Side-chain preferences of a nanobody against a heme-degrading monooxygenase

A methionine on a strand of the target, a heme-degrading monooxygenase from Geobacillus, stands out in this site because both CDR1 and CDR3 of the starting nanobody rest against it. All structures and binding outcomes described here are computed, and none has been measured.

Target sequence: MTAMYLVANEIRVKKGFASQLVKRFEERKGIEKAPGFVRLDILVNEQPNNYDEVRVCTMWETKDAFIGWTKSEAFRKAHDQRGKAPLDYVLGNQMYAYEVALTFGG

Starting nanobody: QVQLQESGGGLVQAGGSLRLSCAASGYGFSLYVMGWYRQAPGKEREFVAAIYLDSSTKYADSVKGRFTISRDNAKNTVYLQMNSLKPEDTAVYYCAARPPLFSDLVYWGQGTQVTVSS

Folding the sequences together gives this model.
């Protein structure tokens, strides 16, 4: 039995730009239809003094489901596209991946 | 965050081979889609090859059968093996890293020159 899988992208942006970045995720571009997709959360933390954090969290039924999505035509099209404006307010990012050990919900 | 440095470029005769390397620093290399792009003088940067998190690959039609992308997650390194090189392969080759959950962010290396003489 395989564990559920959480993948997160922690993105740091210039202070005051969290809402601007959040707006770019309003269009979900097909991830919500991927086999094994469970949930997408966009989290904001504005407590640091010198930047804002936006965390893109995805939950998947299995690791293979996440990997399957990264191989999809929709994913590849989004990652190969041109014409997007430069994002000079993005300071950096960090990727995290977790096997879900326990989850409780109502 | 990820920083990328290419190496292995140079001058080679048509029909020859080169192997490019892209060393990545930073945490989480195995979670990035890695790729190679190239740019000839006066032309736009074009896609060459990509390698995904499960090591599956995609290639531009112009390089299929001649170029092979691979990755070594333990060494944080991506490779491009280029065989049967042609003068039209002459370009600056760039390594790219793309996080899967934020397609607007691309990390680029500085580029390495490949020159194929006839």
């Amino acid at each position: 039995m395989t564990a559920m899988y959480l993948v997160a992208n922690e993105i740091r942006v210039k202070k005051g730009f969290a809402s601007q970045l959040v707006k770019r995720f309003e269009e979900r571009k097909g991830i919500e239809k991927a086999p094994g997709f469970v949930r997408l959360d966009i989290l904001v933390n504005e407590q640091p003094n010198n930047y804002d954090e936006v965390r893109v969290c995805t939950m998947w039924e299995t690791k293979d489901a996440f990997i399957g999505w990264t191989k999809s035509e929709a994913f590849r099209k989004a990652h190969d596209q041109r014409g997007k404006a430069p994002l000079d307010y993005v300071l950096g990012n960090q990727m995290y991946a977790y096997e879900v050990a326990l989850t409780f919900g109502g | 965050q990820v920083q990328l440095q290419e190496s292995g470029g140079g001058l080679v005769q048509a029909g020859g081979s080169l192997r490019l390397s892209c060393a990545a620093s930073g945490y989480g290399f195995s979670l990035y889609v890695m790729g190679w792009y190239r740019q000839a003088p006066g032309k736009e940067r074009e896609f060459v090859a990509a390698i995904y998190l499960d090591s599956s690959t995609k290639y531009a039609d112009s390089v299929k059968g001649r170029f092979t992308i691979s990755r070594d997650n333990a060494k944080n390194t991506v490779y491009l093996q280029m065989n049967s090189l042609k003068p039209e392969d002459t370009a600056v080759y760039y390594c790219a890293a793309r996080p899967p959950l934020f397609s607007d962010l691309v990390y680029w290396g500085q580029g390495t020159q490949v020159t194929v003489s006839s």

Numbering runs sequentially along each chain and follows no antibody scheme. Mutated positions always belong to the binder, while residues written like M95, the methionine above, belong to the target unless stated otherwise. At the outset, CDR1 lies along the strand from N93 to A97, CDR2 meets the helical residues F66, I67, K71 and F75, and CDR3 reaches between sheet and helices. Each variant is compared with the template, the best design up to that point.

(1) With G to T at position 28 and L to R at position 53, predicted binding falls sharply. The glycine only grazes Q94, whereas the leucine rests on F66. Putting a charge beside that ring may be costly, but the variant has no reliable pose in which to check this. The starting design remains the template.

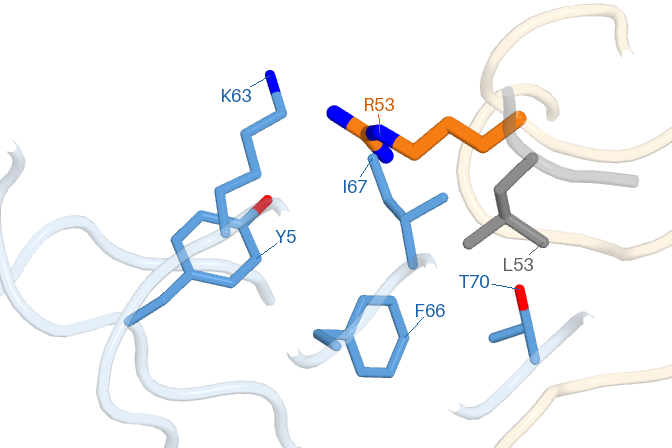
L to R at binder position 53, with the old side chain in gray, the new one in orange and target residues, including F66 and I67, in blue. The close-ups each come from a single predicted structure, whose polar contacts are dashed; a bond that most other predictions lack is treated as absent in the text.

(2) What is modeled here is Y to V at position 32, R to T at position 98 and P to M at position 100, and the combination appears to impair binding. Valine cannot keep the tyrosine's hydrogen bond to N93, and threonine loses the arginine's bond to the H79 backbone. As the pose shifts, methionine trades the proline's seat among F66, F75 and M95 for V7. Any of these losses could contribute, and the template stays.

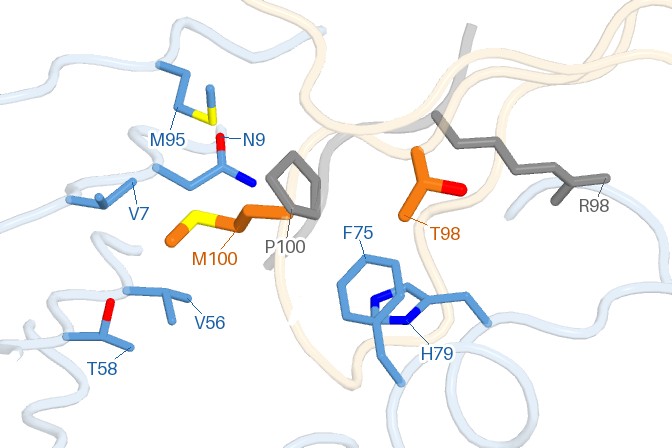
P to M at position 100 and R to T at position 98, with target V7, F75, H79 and M95.

(3) With L to P at position 31, Y to M at position 52 and F to Y at position 102, the predicted affinity drops steeply, and no dependable pose emerges. In the template, the leucine covers M95, Y96 and A97, the tyrosine meets F75 and R76, and the phenylalanine sits among I11, L21, F25, L87 and V90. A hydroxyl may be unwelcome in so nonpolar a pocket, and proline may distort CDR1. The variant is dropped.

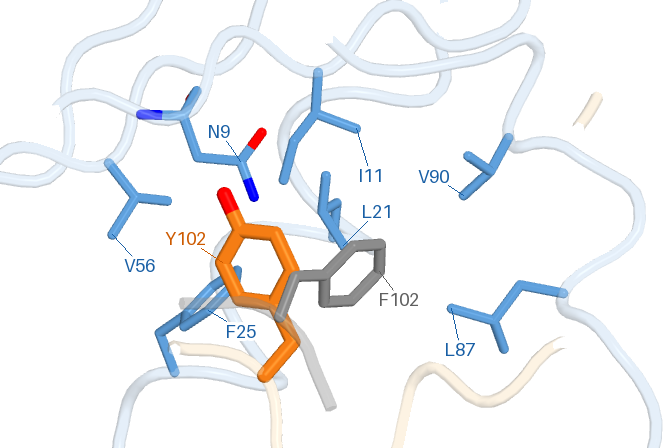
F to Y at position 102, with target I11, L21, F25, L87 and V90.

(4) The combination of G to N at position 28, L to D at position 31 and Y to R at position 32 appears detrimental to predicted binding. Asparagine finds no lasting partner, aspartate keeps M95 but loses Y96 and A97, and arginine merely brushes N93 and M95. Charged groups seem poor covers for this largely nonpolar stretch of strand. The pose shifts, and the template is retained.

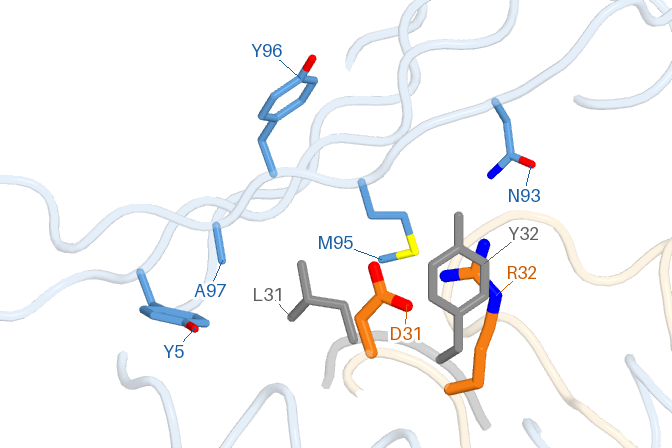
L to D at position 31 and Y to R at position 32, with target N93, M95, Y96 and A97.

(5) Per the model, Y to Q at position 27, S to P at position 103 and L to G at position 105 together probably enhance recognition of the target. Glutamine hydrogen bonds to Q94 but gives up the tyrosine's contact with Y96, and glycine relinquishes N93. Proline leaves the serine's place at H79 for L21, F25 and L87, plausibly burying more nonpolar surface. The pose also shifts, moving binder Y52 onto T70 and K71, so the cause is uncertain. This variant becomes the template.

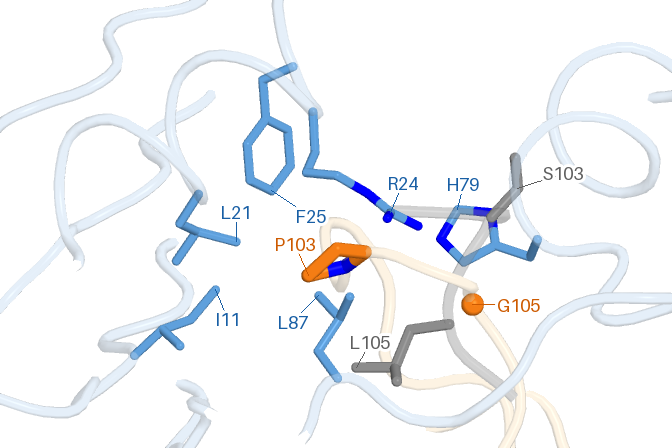
S to P at position 103 and L to G at position 105, with the old binder laid onto the new pose, beside target L21, F25, H79 and L87.

(6) With G to M at position 28 and P to M at position 100, modeled binding falls markedly. The first methionine leans on M95. The second keeps F66, F75 and M95, exchanges W69 for T70 and gains a backbone hydrogen bond to N9. These contacts do not explain the decline, though losing proline's rigidity might. Neither mutation is kept.

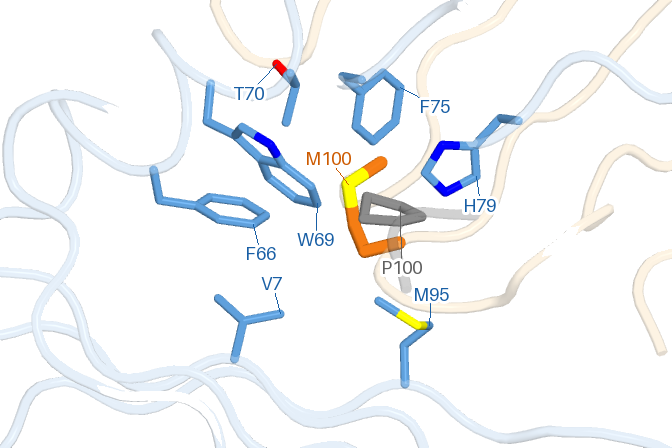
P to M at position 100, with target F66, W69, T70, F75 and M95.

(7) The next model carries V to T at position 33 and P to S at position 103, which appear to impair binding severely. Threonine has valine's shape but is more polar, and it only skims F75, where valine makes firm contact. Serine leaves L21, F25 and L87 for A78 and H79. Both mutations surrender nonpolar contact, and their effects cannot be separated. The template is unchanged.

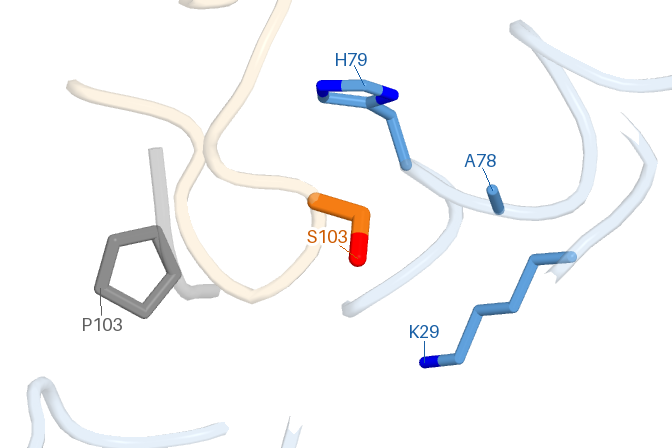
P to S at position 103, with the old binder laid onto the new pose, beside target K29, A78 and H79.

(8) With Y to R at position 52, D to W at position 104 and G to F at position 105, the computed affinity falls a long way. Arginine loses T70 and lies against K71, another positive side chain. Tryptophan reaches F25 and L87 but forfeits the aspartate's salt bridge to R24, while phenylalanine finds V90. The new aromatic contacts apparently cannot offset a poorer match of charges, and the variant is discarded.

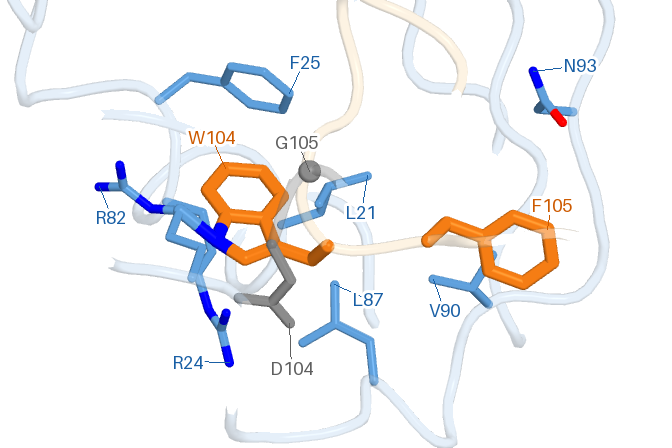
D to W at position 104 and G to F at position 105, with target R24, F25, L87 and V90.

(9) Pairing S to I at position 56 with G to P at position 105 appears highly detrimental to predicted binding. Isoleucine cannot make the serine's hydrogen bond to K71 and meets R76 instead, while proline contacts G83. The pose shifts so that the binder's framework meets Q81 and K84, and binder L31 leaves M95 and Y96. Proline may forbid a loop shape that glycine allows. The template stands.

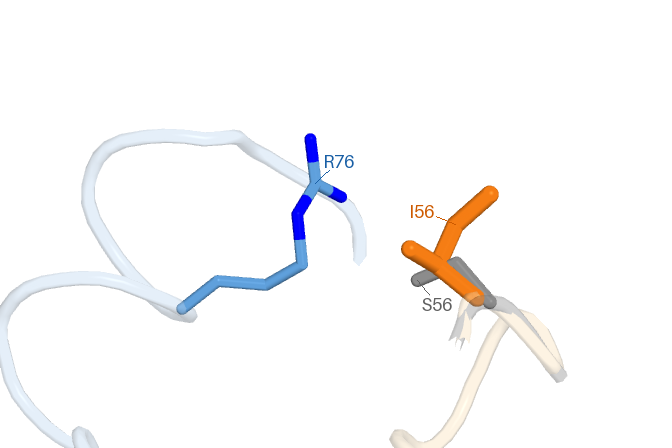
S to I at position 56, with the old binder laid onto the new pose, beside target R76.

(10) Per the model, S to M at position 56, L to Q at position 101 and D to S at position 104 probably impair recognition greatly. The hydrogen bond from position 56 to K71 disappears, and the salt bridge to R24 becomes a hydrogen bond. Glutamine bonds to the V7 backbone, but it loses W69 and places an amide beside V56 and T58, where leucine is likely easier to bury. The pose shifts, and nothing is carried forward.

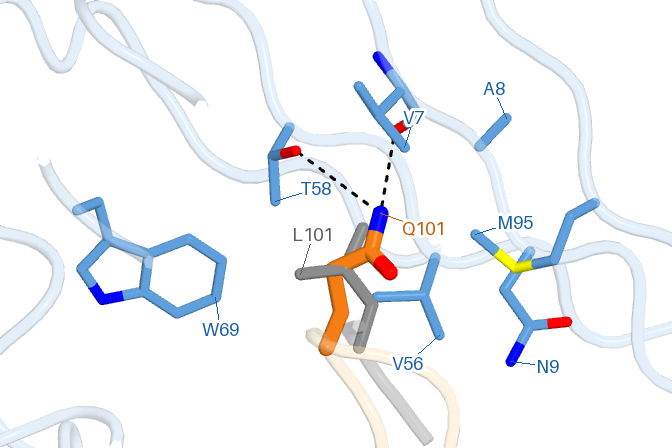
L to Q at position 101, with target V7, V56, T58 and W69.

(11) With V to I at position 33, D to Y at position 54 and P to V at position 103, predicted binding falls. Isoleucine adds H79 to the existing contact with F75. Tyrosine keeps I67 but cannot form the aspartate's salt bridge to K71. In the shifted pose, valine misses L21, F25 and L87, so being nonpolar does not seem enough to reproduce proline's fit. The template is kept.

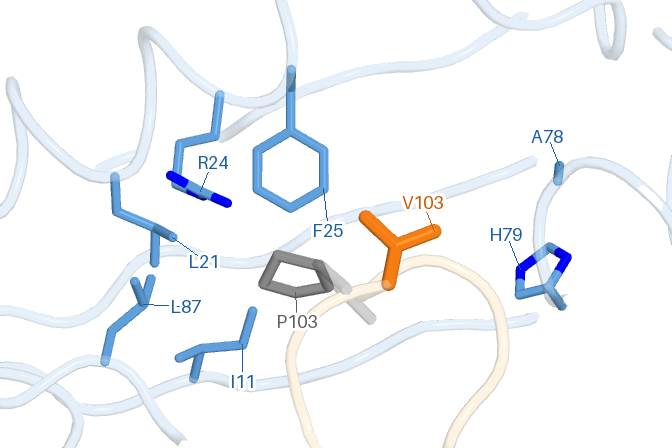
P to V at position 103, with target L21, F25, A78, H79 and L87.

(12) Modeled here are R to I at position 98 and P to N at position 99, which appear to enhance binding. Isoleucine lies against both F75 and H79, whereas arginine meets only F75 in the template. Proline hardly reaches H79, but asparagine forms a backbone hydrogen bond to it, bonds to N9 and contacts M95. The pair plausibly offers nonpolar surface to the rings and an amide to a polar partner on the sheet. Binder Y32 also regains its bond to N93, and this variant is the new template.

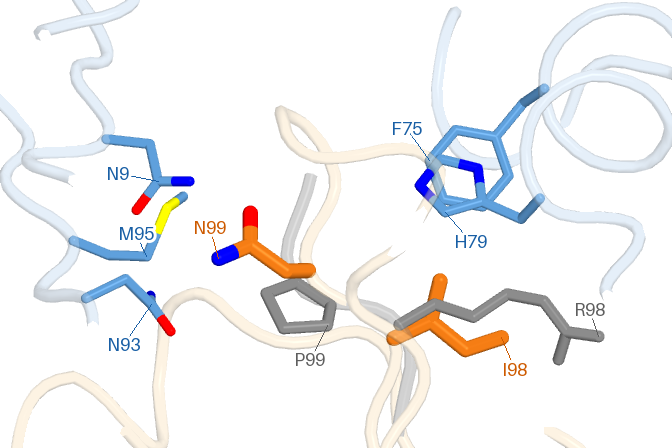
P to N at position 99 and R to I at position 98, with target N9, F75, H79 and M95.

(13) With Y to K at position 32 and L to R at position 53, the predicted affinity declines sharply. Lysine keeps neither the tyrosine's hydrogen bond to N93 nor its contact with M95. Arginine bonds to Y5 and retains I67, but it loses F66 and approaches K63, which probably repels it. The bond between binder N99 and target N9 is lost too. Both mutations are set aside.

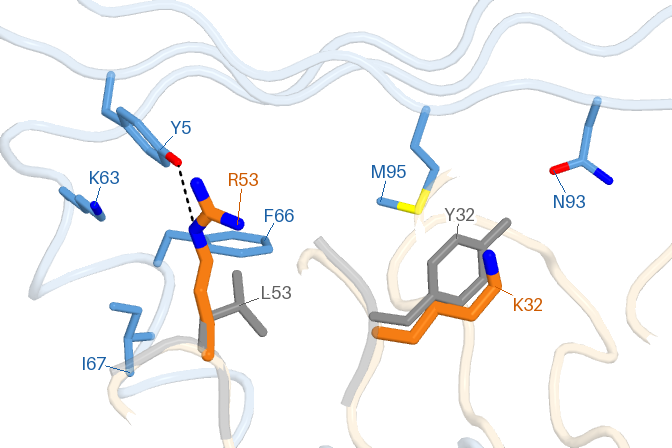
L to R at position 53 and Y to K at position 32, with target Y5, K63, F66, N93 and M95.

(14) Combining G to A at position 28 with P to S at position 103 appears beneficial to predicted binding. Alanine reaches M95, where glycine has no stable contact. Serine gives up F25 but hydrogen bonds to K29, touches A78 and adds a backbone bond to K84 alongside that to Q81. The same serine accompanies a large decline in variant 7, where it lacks these bonds, so its value may depend on the surrounding loop or on the partner mutation. Both mutations enter the template.

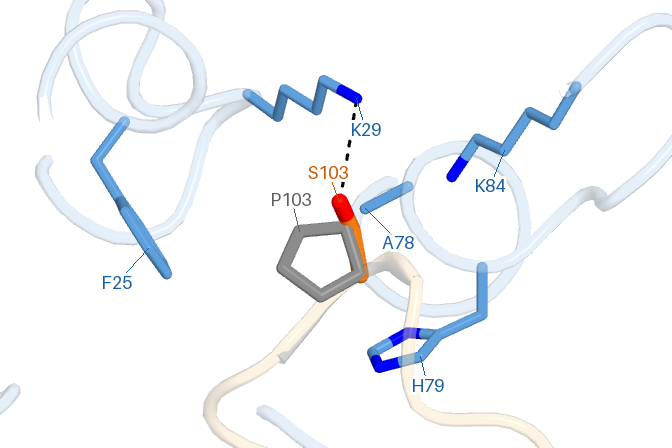
P to S at position 103, with target F25, K29, A78 and K84.

(15) Per the model, L to M at position 31 and F to L at position 102 probably weaken recognition substantially. Methionine exchanges Y96 for V7 and F66 while keeping M95 and A97. Leucine preserves the backbone hydrogen bond to H79 but loses all of the ring's contacts with I11, L21, F25, L87 and V90. The vacated pocket is the likelier cause, and the template stays.

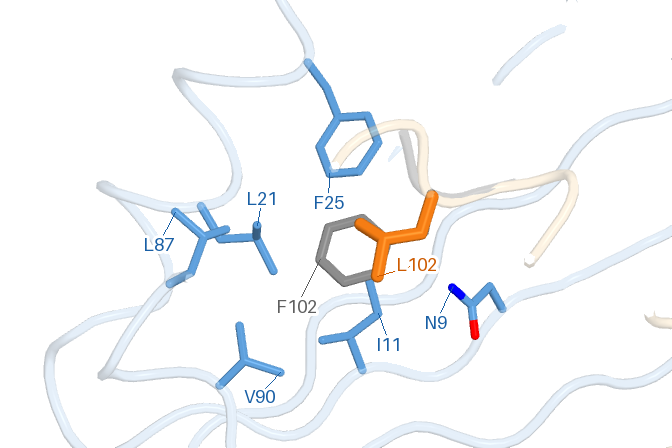
F to L at position 102, with target I11, L21, F25, L87 and V90.

(16) With A to G at position 28 and I to P at position 98, computed binding drops heavily. Glycine loses the alanine's contact with M95. Proline still meets F75 and H79, yet binder P100 leaves F75 and binder F102 loses its backbone bond to H79, which suggests that the loop is disturbed. The variant is not adopted.

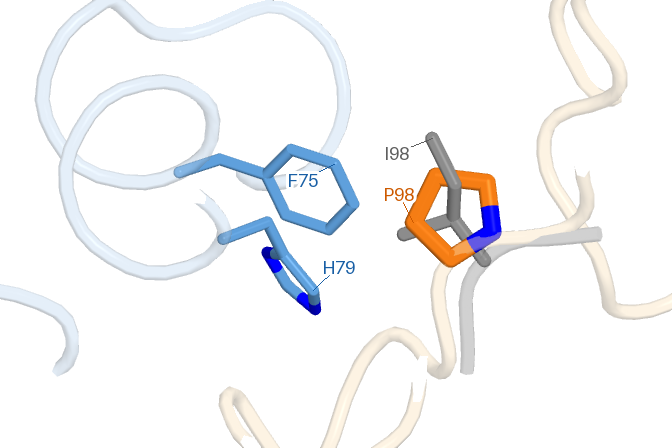
I to P at position 98, with target F75 and H79.

(17) This model contains L to G at position 31 and L to V at position 101, which appear to impair binding strongly. Glycine abandons Y96 and A97 and scarcely reaches M95. The shorter valine keeps V7, N9 and T58 but loses A8 and M95. Binder A28 also leaves M95, so uncovering this methionine is a plausible cause. The template is unchanged.

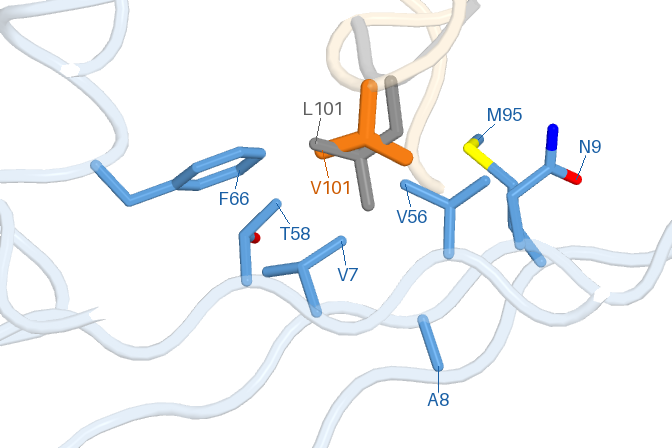
L to V at position 101, with target V7, A8, N9, T58 and M95.

(18) With V to I at position 33, L to F at position 101 and F to I at position 102, the modeled affinity falls steeply. Position 33 keeps T70 and F75, and the new phenylalanine trades T58 for V56. Isoleucine at position 102, like leucine earlier, bonds to H79 through its backbone but loses the nonpolar pocket. A ring at the neighboring position does not appear to compensate, and the template is retained.

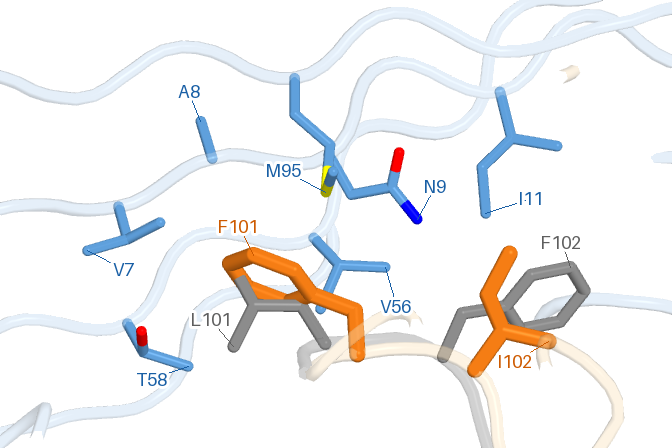
L to F at position 101 and F to I at position 102, with target V7, I11, V56, T58 and M95.

(19) Together, Y to Q at position 52 and S to N at position 103 appear detrimental to predicted binding. Glutamine hydrogen bonds to T70 and still meets K71, but it lacks the ring's broad face. Asparagine keeps A78 and the backbone bond to Q81 while losing the bonds to K29 and K84, perhaps because it is too large for the serine's place. Neither mutation is kept.

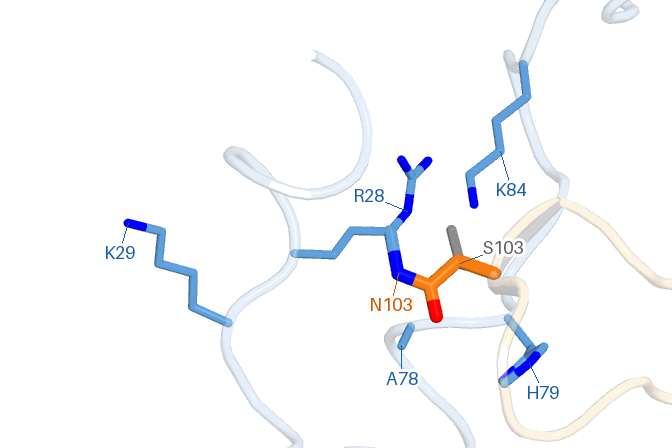
S to N at position 103, with target K29, A78 and K84.

The best design is variant 14, which has a confidently modeled interface and is predicted to bind far better than the starting nanobody. It differs from the start in carrying Q27, A28, I98, N99 and G105, with position 103 restored to serine.

Final nanobody: QVQLQESGGGLVQAGGSLRLSCAASGQAFSLYVMGWYRQAPGKEREFVAAIYLDSSTKYADSVKGRFTISRDNAKNTVYLQMNSLKPEDTAVYYCAAINPLFSDGVYWGQGTQVTVSS

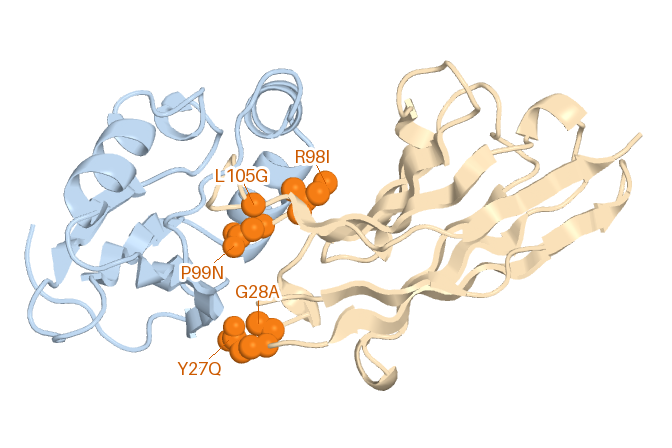
The whole final complex, with the target in pale blue, the binder in pale orange and the side chains that differ from the start as orange spheres.

Because every variant combines mutations, the preferences at single positions are inferences. The predictions favor a binder with a nonpolar core in CDR3: proline at position 100 against F66, F75 and M95, leucine at 101 on the sheet around V7, and phenylalanine at 102 in the pocket of I11, L21, F25, L87 and V90. Isoleucine at 98 and valine at 33 cover F75, and leucine at 53 covers F66 and I67. In CDR1, alanine at 28, leucine at 31 and tyrosine at 32 surround M95, with the tyrosine also bonding to N93.

The predictions also favor polar groups with definite partners: glutamine at 27 for the strand at Q94 and M95, asparagine at 99 for N9, and, in this loop, serine at 103 for K29. Aspartate at 104 pairs with R24 and K84, while aspartate at 54, serine at 56 and tyrosine at 52 gather around K71. The models argue against positive charge near K63 or K71, charged side chains at 31 and 32, smaller aliphatic residues in place of the ring at 102, removal of the proline at 100, and new prolines at 31, 98 or 105.